# Fitting a nanobody to a DUF2218 protein

The surface covered by this nanobody consists mainly of the end of a helix and the loop that follows it, a patch mixing charged and aromatic side chains. It belongs to a DUF2218 domain-containing protein from Hyphomicrobiales. Every structure and effect here is predicted, and none is measured.

Target sequence: MPVSEARIQSEYAQRYVGQLCKHFQHKLPVEYRAGTPTATGHITFEFGSCDLVGEDEILTMRAVAETEDDLRRLEDVLARHLERFAFRDNPPIVWADAA

Starting nanobody: QVQLVESGGGSVQPGGSLRLSCVVSGYAIRILVGGWFRQVPGKGLEWVSGILSESGDTYYADSVKGRFTISQDNAKNTVYLQMNSLKPEDTAMYYCAALIESLLTGTRSRYWGKGTQVTVSS

Predicted structure:
Amino acid sequence: MPVSEARIQSEYAQRYVGQLCKHFQHKLPVEYRAGTPTATGHITFEFGSCDLVGEDEILTMRAVAETEDDLRRLEDVLARHLERFAFRDNPPIVWADAA
Amino acid sequence: QVQLVESGGGSVQPGGSLRLSCVVSGYAIRILVGGWFRQVPGKGLEWVSGILSESGDTYYADSVKGRFTISQDNAKNTVYLQMNSLKPEDTAMYYCAALIESLLTGTRSRYWGKGTQVTVSS
Repeated sequence: MPVSEARIQSEYAQRYVGQLCKHFQHKLPVEYRAGTPTATGHITFEFGSCDLVGEDEILTMRAVAETEDDLRRLEDVLARHLERFAFRDNPPIVWADAA
Repeated sequence: QVQLVESGGGSVQPGGSLRLSCVVSGYAIRILVGGWFRQVPGKGLEWVSGILSESGDTYYADSVKGRFTISQDNAKNTVYLQMNSLKPEDTAMYYCAALIESLLTGTRSRYWGKGTQVTVSS
């Protein structure tokens, strides 16, 4: 299965995990554990899923999908939502394929 | 084409209040996030406050919590910053910033105003 990962440097990493999970939990299956030093989340989309970890000022988003087209769609959805929550520090969001 | 114009800056004594406005203009656009940053000469840009336009959720730097209030009027494409209990350390150039989506293309970009000066001194 195609896999992609983004590692985002931000002192608000744990907060962003919570904001992303809270945003999607109305419509999608979401598992979220708040915490310090580590916050974690898992979001299940119709076309893939994403694991979220906020720890040590790094937000890691690991996206998995059945097709490469679905993976690119998932990357875009996640990045567009994070972009809004991360307006204050505007961290770069760079995805890298992980096979 | 997209312009952000701040107003409401000026000089005030410590403990005073000012209200900043940021009018966003442009053809076929939508504000996704509005916010305020400030800069003291010789220092980096400091984030002050932000507002998510759809939800209305607001966020503040610790240094301004309880004193500043961000708000919006979506019908006027305007973002406000009410600044109360001003301190000399609030003296800075205040910049409006926004994440804006083109309704024609879906492209999202950050735009910045030219800034408005706030001076707090005796």

Numbering runs sequentially along each chain, without an antibody scheme. Q19 and residues 80 to 90 are always the target's, and all other numbered residues are the binder's. Each mutant is made from, and compared with, the parent sequence, meaning the best design so far.

## Mutant 1

V33 in CDR1 rests against the target's R84 and F87, and Y59 in CDR2 hydrogen-bonds to Q19. R108 in CDR3 pairs with E83 and bonds to the R80 backbone, close to the positive charges of R80 and R84. If we swap in V33->R, Y59->F and R108->S, does the predicted hold change?

Yes, it weakens greatly, and no reliable docking emerges. An arginine at 33 may crowd F87 and repel R84, though all three replacements could contribute.

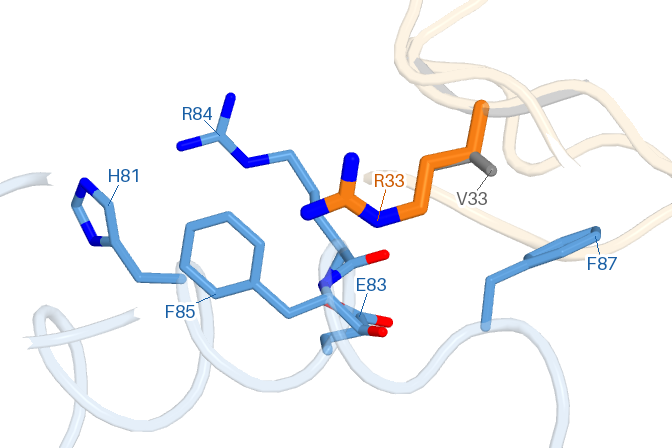
V33->R overlaid on the parent's pose near R84 and F87, with old side chains gray, new ones orange and target residues blue. Throughout, dashed lines are the polar contacts of just the one model drawn; the text follows the consensus of the predictions, so the two can differ.

## Mutant 2

L52 in CDR2 touches R84 and F85, R108 pairs with E83, and R110 in CDR3 bonds to the F87 backbone while lying against F87 and N90. Might L52->M, R108->G and R110->Q be expected to bind better or more poorly?

Far poorer binding is expected, and the binder's placement becomes uncertain. Shortening both arginines plausibly removes support from helix and loop at once.

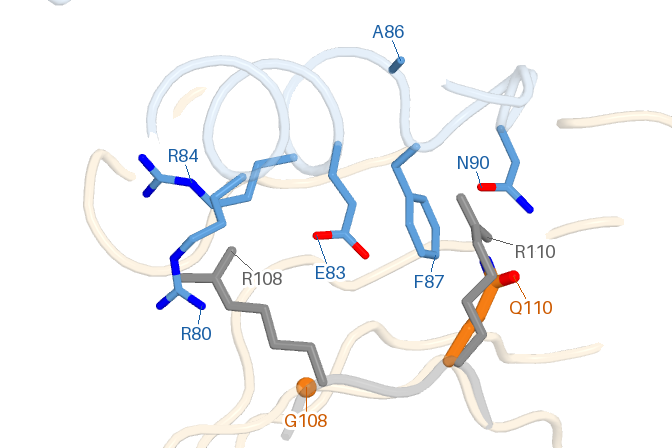
R108->G and R110->Q overlaid on the parent's pose near R80, E83, F87 and N90.

## Mutant 3

R108 holds the target's helix at R80 and E83, and R110 holds its loop at F87. Are R108->Q and R110->Q together harmful or helpful?

They are predicted to be very harmful, leaving no trustworthy complex. Glutamine can hydrogen-bond but lacks arginine's reach and charge. Which position suffers from that is unresolved here.

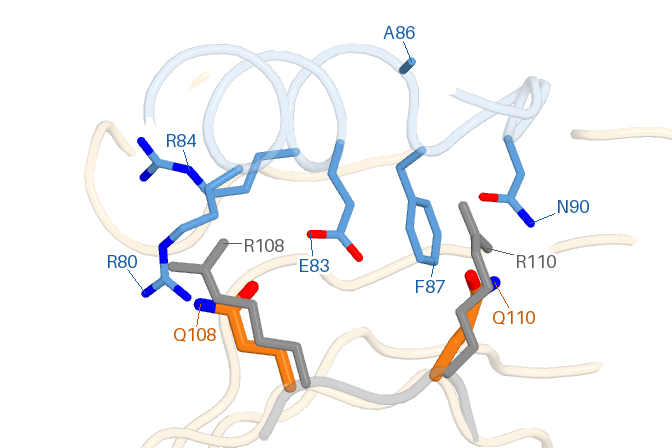
R108->Q and R110->Q overlaid on the parent's pose near R80, E83, F87 and N90.

## Mutant 4

G106 in CDR3 only grazes R80, while R108 pairs with E83 between R80 and R84. How do G106->D and R108->Q alter the interaction?

The predicted interaction is greatly enhanced, and this becomes the parent sequence. D106 forms a salt bridge and a backbone hydrogen bond with R80. Q108 keeps the bond to the R80 backbone and hydrogen-bonds to E83, while L99 gains contact with R84.

The pair probably suits this arginine-rich helix by removing a positive charge and adding a negative one. Since Q108 is accepted here, suspicion for mutant 3 shifts toward R110->Q.

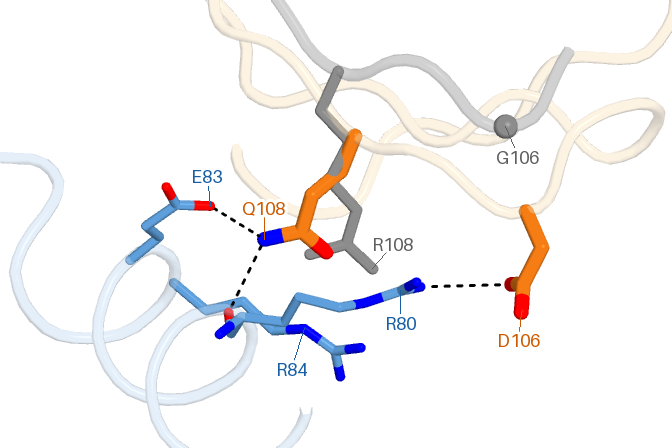
R108->Q and G106->D beside R80, E83 and R84.

## Mutant 5

L32 in CDR1 leans on R84, and Y59 bonds to Q19. With L32->W and Y59->S, does the binder hold on any differently?

Yes, it is predicted to hold better, and both replacements carry forward. W32 lies against R84, S59 makes no lasting contact, and Q108 gains a hydrogen bond to R84. A broad aromatic ring is a good partner for arginine, which may explain the gain. The Q19 bond appears dispensable.

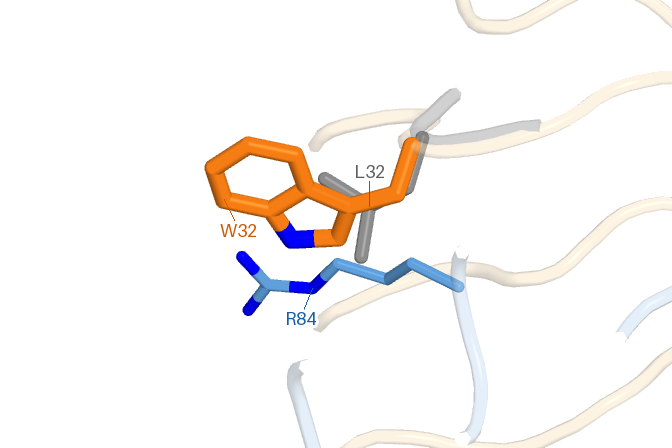
L32->W beside R84.

## Mutant 6

W32 covers R84, L99 in CDR3 touches E83, R84 and F87, and T107 brushes R80. Should W32->D, L99->H and T107->W bind better or more poorly?

Much poorer binding is expected, with no settled arrangement of the chains. Losing the ring at 32 and putting a polar group beside F87 are plausible causes, as is the added bulk at 107.

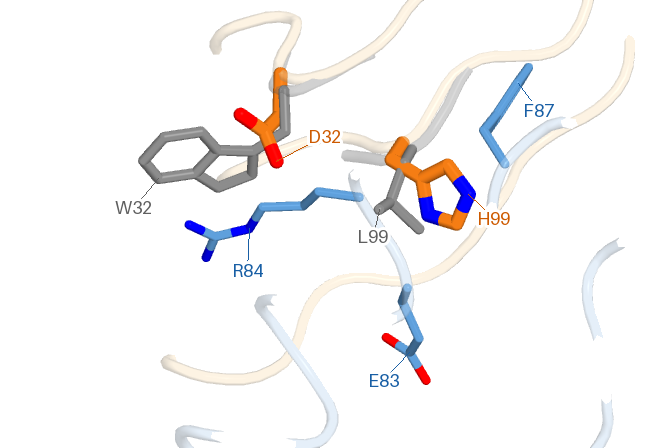
L99->H and W32->D overlaid on the parent's pose near E83, R84 and F87.

## Mutant 7

A28 in CDR1 has no regular target partner, whereas L99 spans E83, R84 and F87. Do A28->G and L99->I help or harm the complex?

Neither; the prediction is roughly neutral, and the parent sequence stays. I99 touches only F87, and L52 leaves F85. Meanwhile the framework residues F37 and W47 pick up R88 and F87 respectively, and Q108 settles against R84. These gains and losses seem to balance.

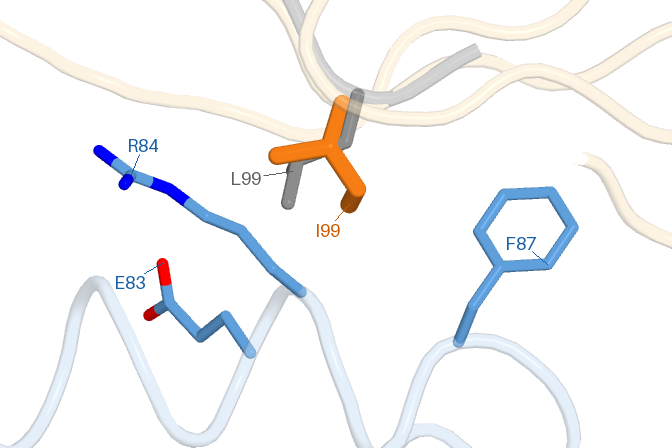
L99->I beside E83, R84 and F87.

## Mutant 8

V33 contacts R84 and F87, G35 in CDR1 skims F87, and L52 meets F85. What do V33->E, G35->N and L52->F do to the interaction?

It is sharply diminished in the prediction, which finds no convincing placement. All three side chains grow, and two bring polar groups toward F87, so crowding and poor hydrophobic packing are both possible.

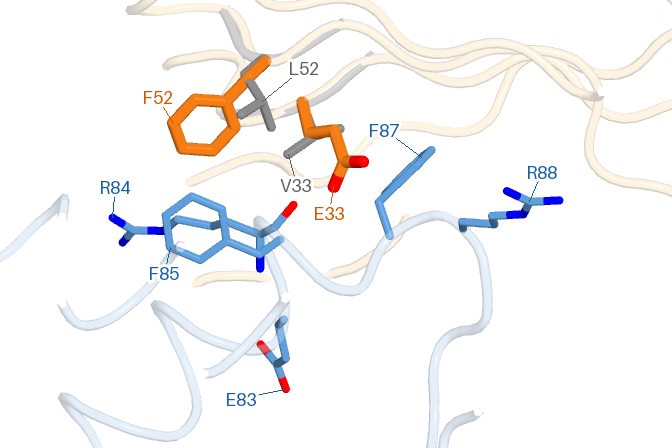
V33->E and L52->F overlaid on the parent's pose near R84, F85 and F87.

## Mutant 9

W32 and V33 both touch R84, and V33 also reaches F87. If we swap in W32->Y and V33->E, does the hold change?

Yes, the predicted hold is far weaker and the docking unreliable. Tyrosine preserves an aromatic ring, so E33, shared with mutant 8, is the likelier culprit. The nearby R84 apparently does not make up for placing a charge against F87.

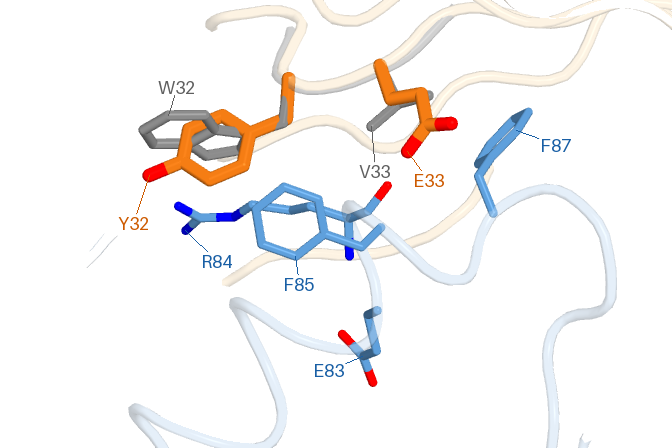
W32->Y and V33->E overlaid on the parent's pose near R84 and F87.

## Mutant 10

D106 has a salt bridge and a backbone bond with R80, which T107 hardly reaches. Might D106->Y and T107->S strengthen or weaken binding?

Binding is expected to be similar, and the parent sequence is retained. Y106 loses the salt bridge but keeps the backbone bond, and S107 remains marginal. This suggests that the backbone interaction at 106 matters more than the charge.

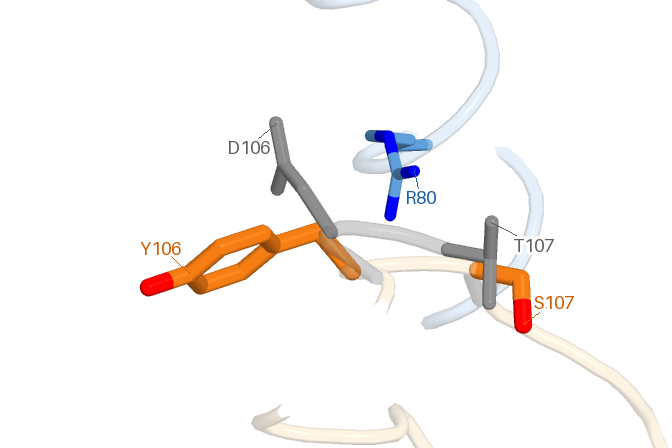
D106->Y and T107->S beside R80.

## Mutant 11

W32 rests on R84, L52 on F85, and D106 bonds to R80. Is the combination W32->N, L52->D and D106->G harmful or helpful?

It is predicted to be harmful. D52 and the binder's E54 gain salt bridges to R84, but N32 loses contact and G106 scarcely meets R80. A97 also leaves F87, and Q108 loses its bond to R84. Extra charge pairs seem a poor exchange for the lost packing and hydrogen bonds.

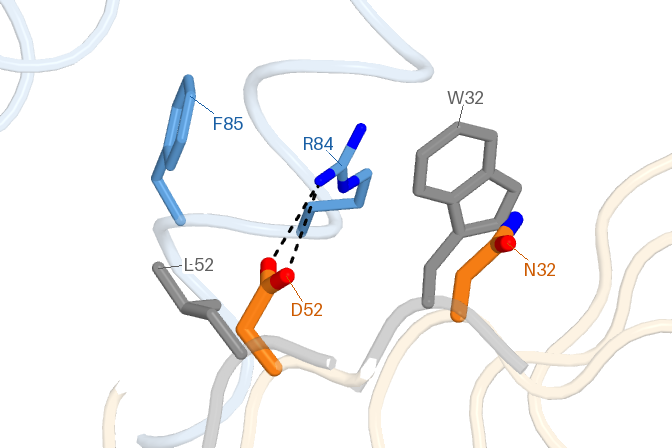
L52->D and W32->N beside R84 and F85.

## Mutant 12

G50 in CDR2 and S109 in CDR3 have no consistent target contacts, while L99 touches E83, R84 and F87. How is the interaction altered by G50->N, L99->I and S109->G?

It is predicted to be enhanced, giving a new parent sequence. N50, I99 and W47 all lie against F87, Q108 packs against R84, and G109 stays clear of the target. Because L99->I came with no gain in mutant 7, N50 filling space beside F87 is an attractive explanation, although G109 could help by changing the loop's flexibility.

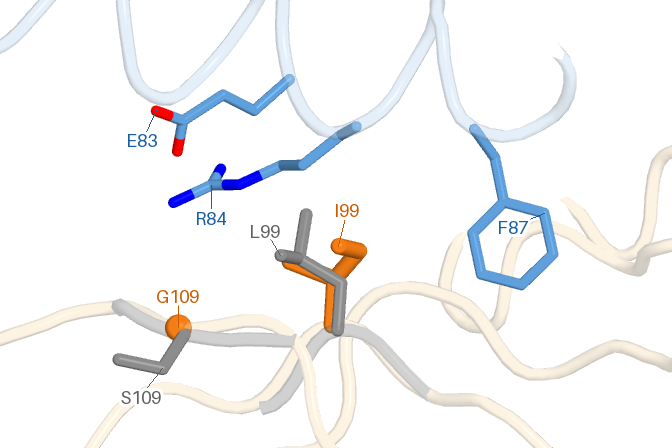
L99->I and S109->G near E83, R84 and F87.

## Mutant 13

W32 covers R84, N50 meets F87, and S59 has no steady partner. With W32->N, N50->G and S59->Y, does the binder hold on differently?

Yes, its predicted hold loosens. Y59 restores the Q19 bond and N32 still touches R84, but G50 only grazes F87. The recovered bond apparently cannot offset the smaller side chains at 32 and 50.

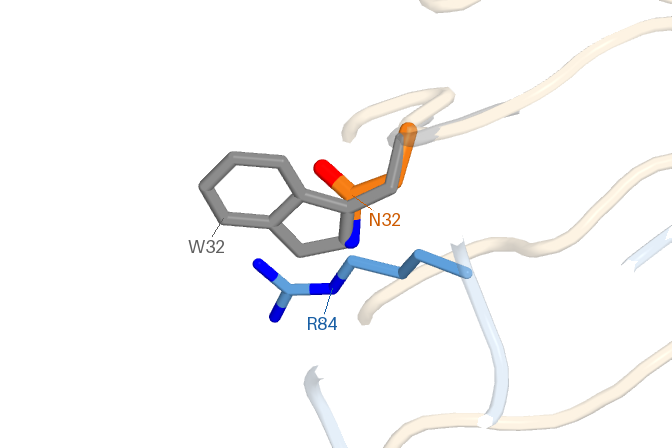
W32->N beside R84.

## Mutant 14

W32 and N50 contact R84 and F87 respectively, and T107 sits at the fringe of R80. Would W32->L, N50->G and T107->P be expected to bind better or worse?

Far worse binding is expected. L32 keeps touching R84, but G50 and W47 lose F87. P107 is out of contact, and R80 loses both its salt bridge with the binder's E101 and its backbone bond with D106. Proline may distort this stretch of CDR3, compounding the two reversions.

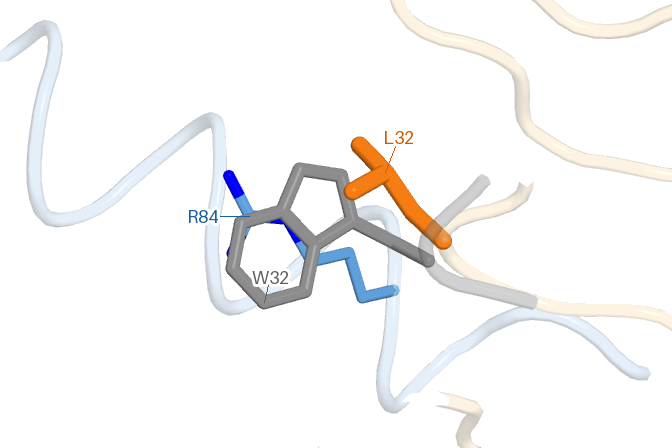
W32->L beside R84.

## Mutant 15

G35 skims F87, while R110 bonds to the F87 backbone and lies along F87 and N90. Do G35->V and R110->V harm or help?

They are predicted to do severe harm, and the binder has no well-defined position. Valine's side chain cannot supply R110's hydrogen bond, and at 35 it may intrude on the room F87 needs.

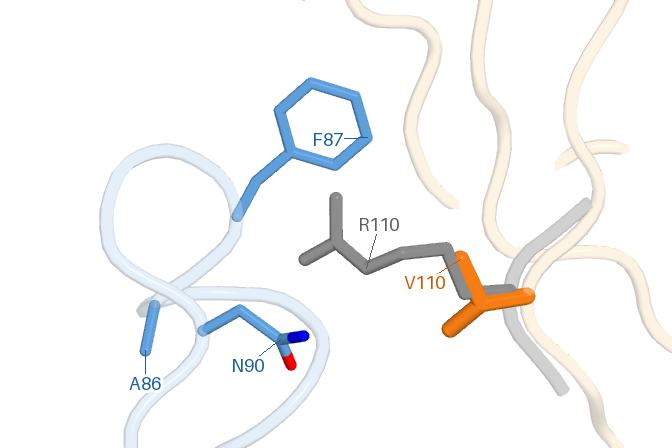
R110->V overlaid on the parent's pose near A86, F87 and N90.

## Mutant 16

G35 is just within reach of F87, and L52 rests on F85. How do G35->V and L52->H affect the interaction?

The modelled interaction is greatly diminished. V35 now presses on F87 and H52 still touches F85, but A97 loses F87. The valine may displace the ring from its seat, so a new contact need not be a gain. Histidine's polarity could also cost something.

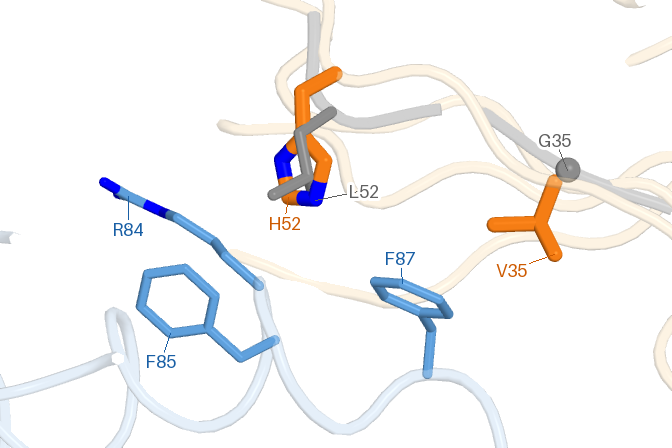
L52->H and G35->V beside R84, F85 and F87.

## Mutant 17

G34 in CDR1 has minimal contact with F87, whose backbone accepts a bond from R110. If we swap in G34->R and R110->Q, is the hold any different?

Yes, it is predicted to weaken. R34 remains peripheral, and L52 slips off F85. Q110 hydrogen-bonds to N90 but gives up both the packing and the backbone bond at F87, which probably accounts for much of the loss.

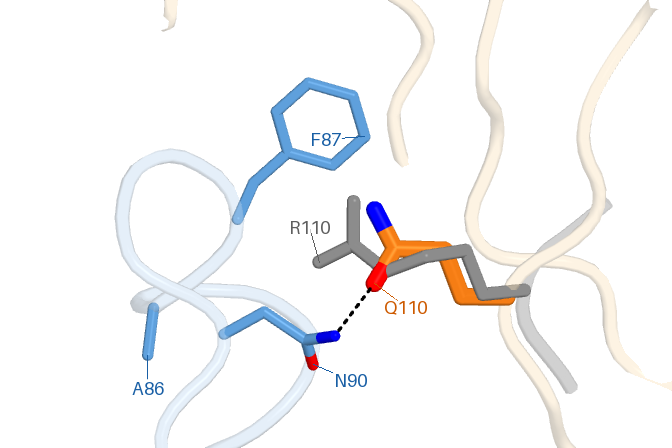
R110->Q beside A86, F87 and N90.

## Mutant 18

V33 lies against R84 and F87, with G35 at the edge of F87. Might V33->T and G35->Y improve or impair binding?

Much poorer binding is expected, with no dependable model of the complex. Threonine is about the size of valine, though more polar, so a large ring at 35 competing with F87 is the stronger suspect.

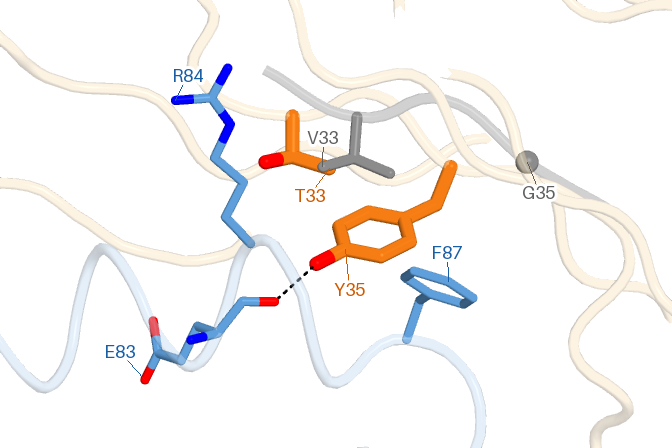
V33->T and G35->Y near E83, R84 and F87.

## Mutant 19

V33 again provides packing against R84 and F87, and G35 only a glancing contact. Are V33->Y and G35->S helpful or harmful?

They are predicted to be very harmful, leaving the docking unresolved. Tyrosine may be too large for valine's space, and even serine could crowd position 35.

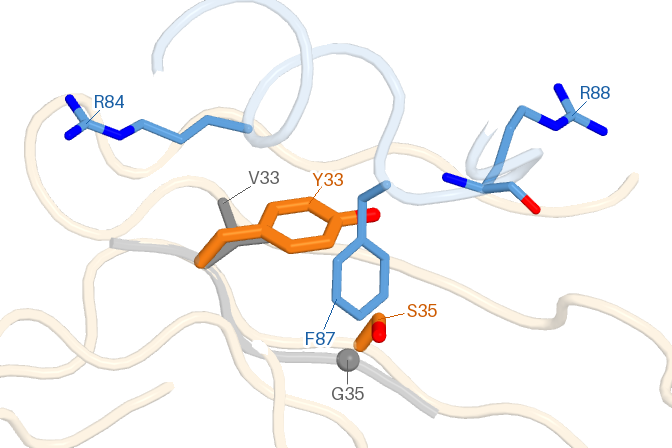
V33->Y and G35->S overlaid on the parent's pose near R84, F87 and R88.

## What the target asks of a binder

The best design is mutant 12, whose interface is confidently modelled and whose predicted binding is far better than that of the start. It carries L32->W, G50->N, Y59->S, L99->I, G106->D, R108->Q and S109->G.

Final nanobody: QVQLVESGGGSVQPGGSLRLSCVVSGYAIRIWVGGWFRQVPGKGLEWVSNILSESGDTSYADSVKGRFTISQDNAKNTVYLQMNSLKPEDTAMYYCAAIIESLLTDTQGRYWGKGTQVTVSS

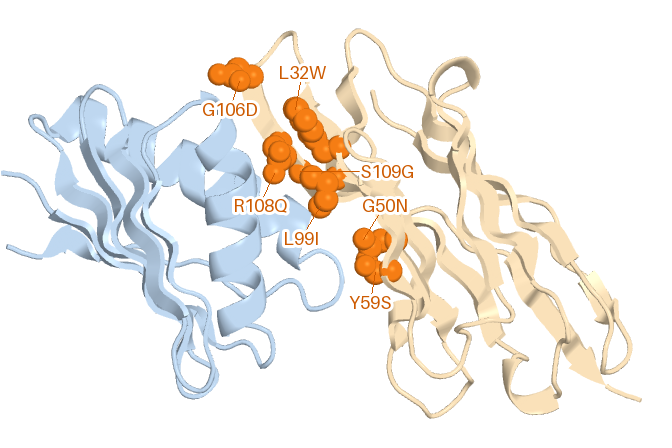
The final complex, with the target pale blue, the binder pale orange and side chains that differ from the start as orange spheres.

The predictions favor a close, largely hydrophobic enclosure for the target's F87, built from the binder's V33, F37, W47, N50, A97 and leucine or isoleucine at 99. They also favor R110, long enough to lie along the target's loop and bond to the F87 backbone, and L52 beside F85.

On the helix, they favor tryptophan at 32 against R84 and a neutral, hydrogen-bonding glutamine at 108 among R80, E83 and R84. E101 supplies a salt bridge to R80, while position 106 supplies a backbone bond with either aspartate or tyrosine. The bond to Q19 appears optional.

Since replacements always come in combination, individual preferences remain inferences. The predictions argue against charge or bulk at 33, any side chain in place of G35, proline at 107, a shorter residue at 110, and trading packing around R84 and F87 for extra salt bridges.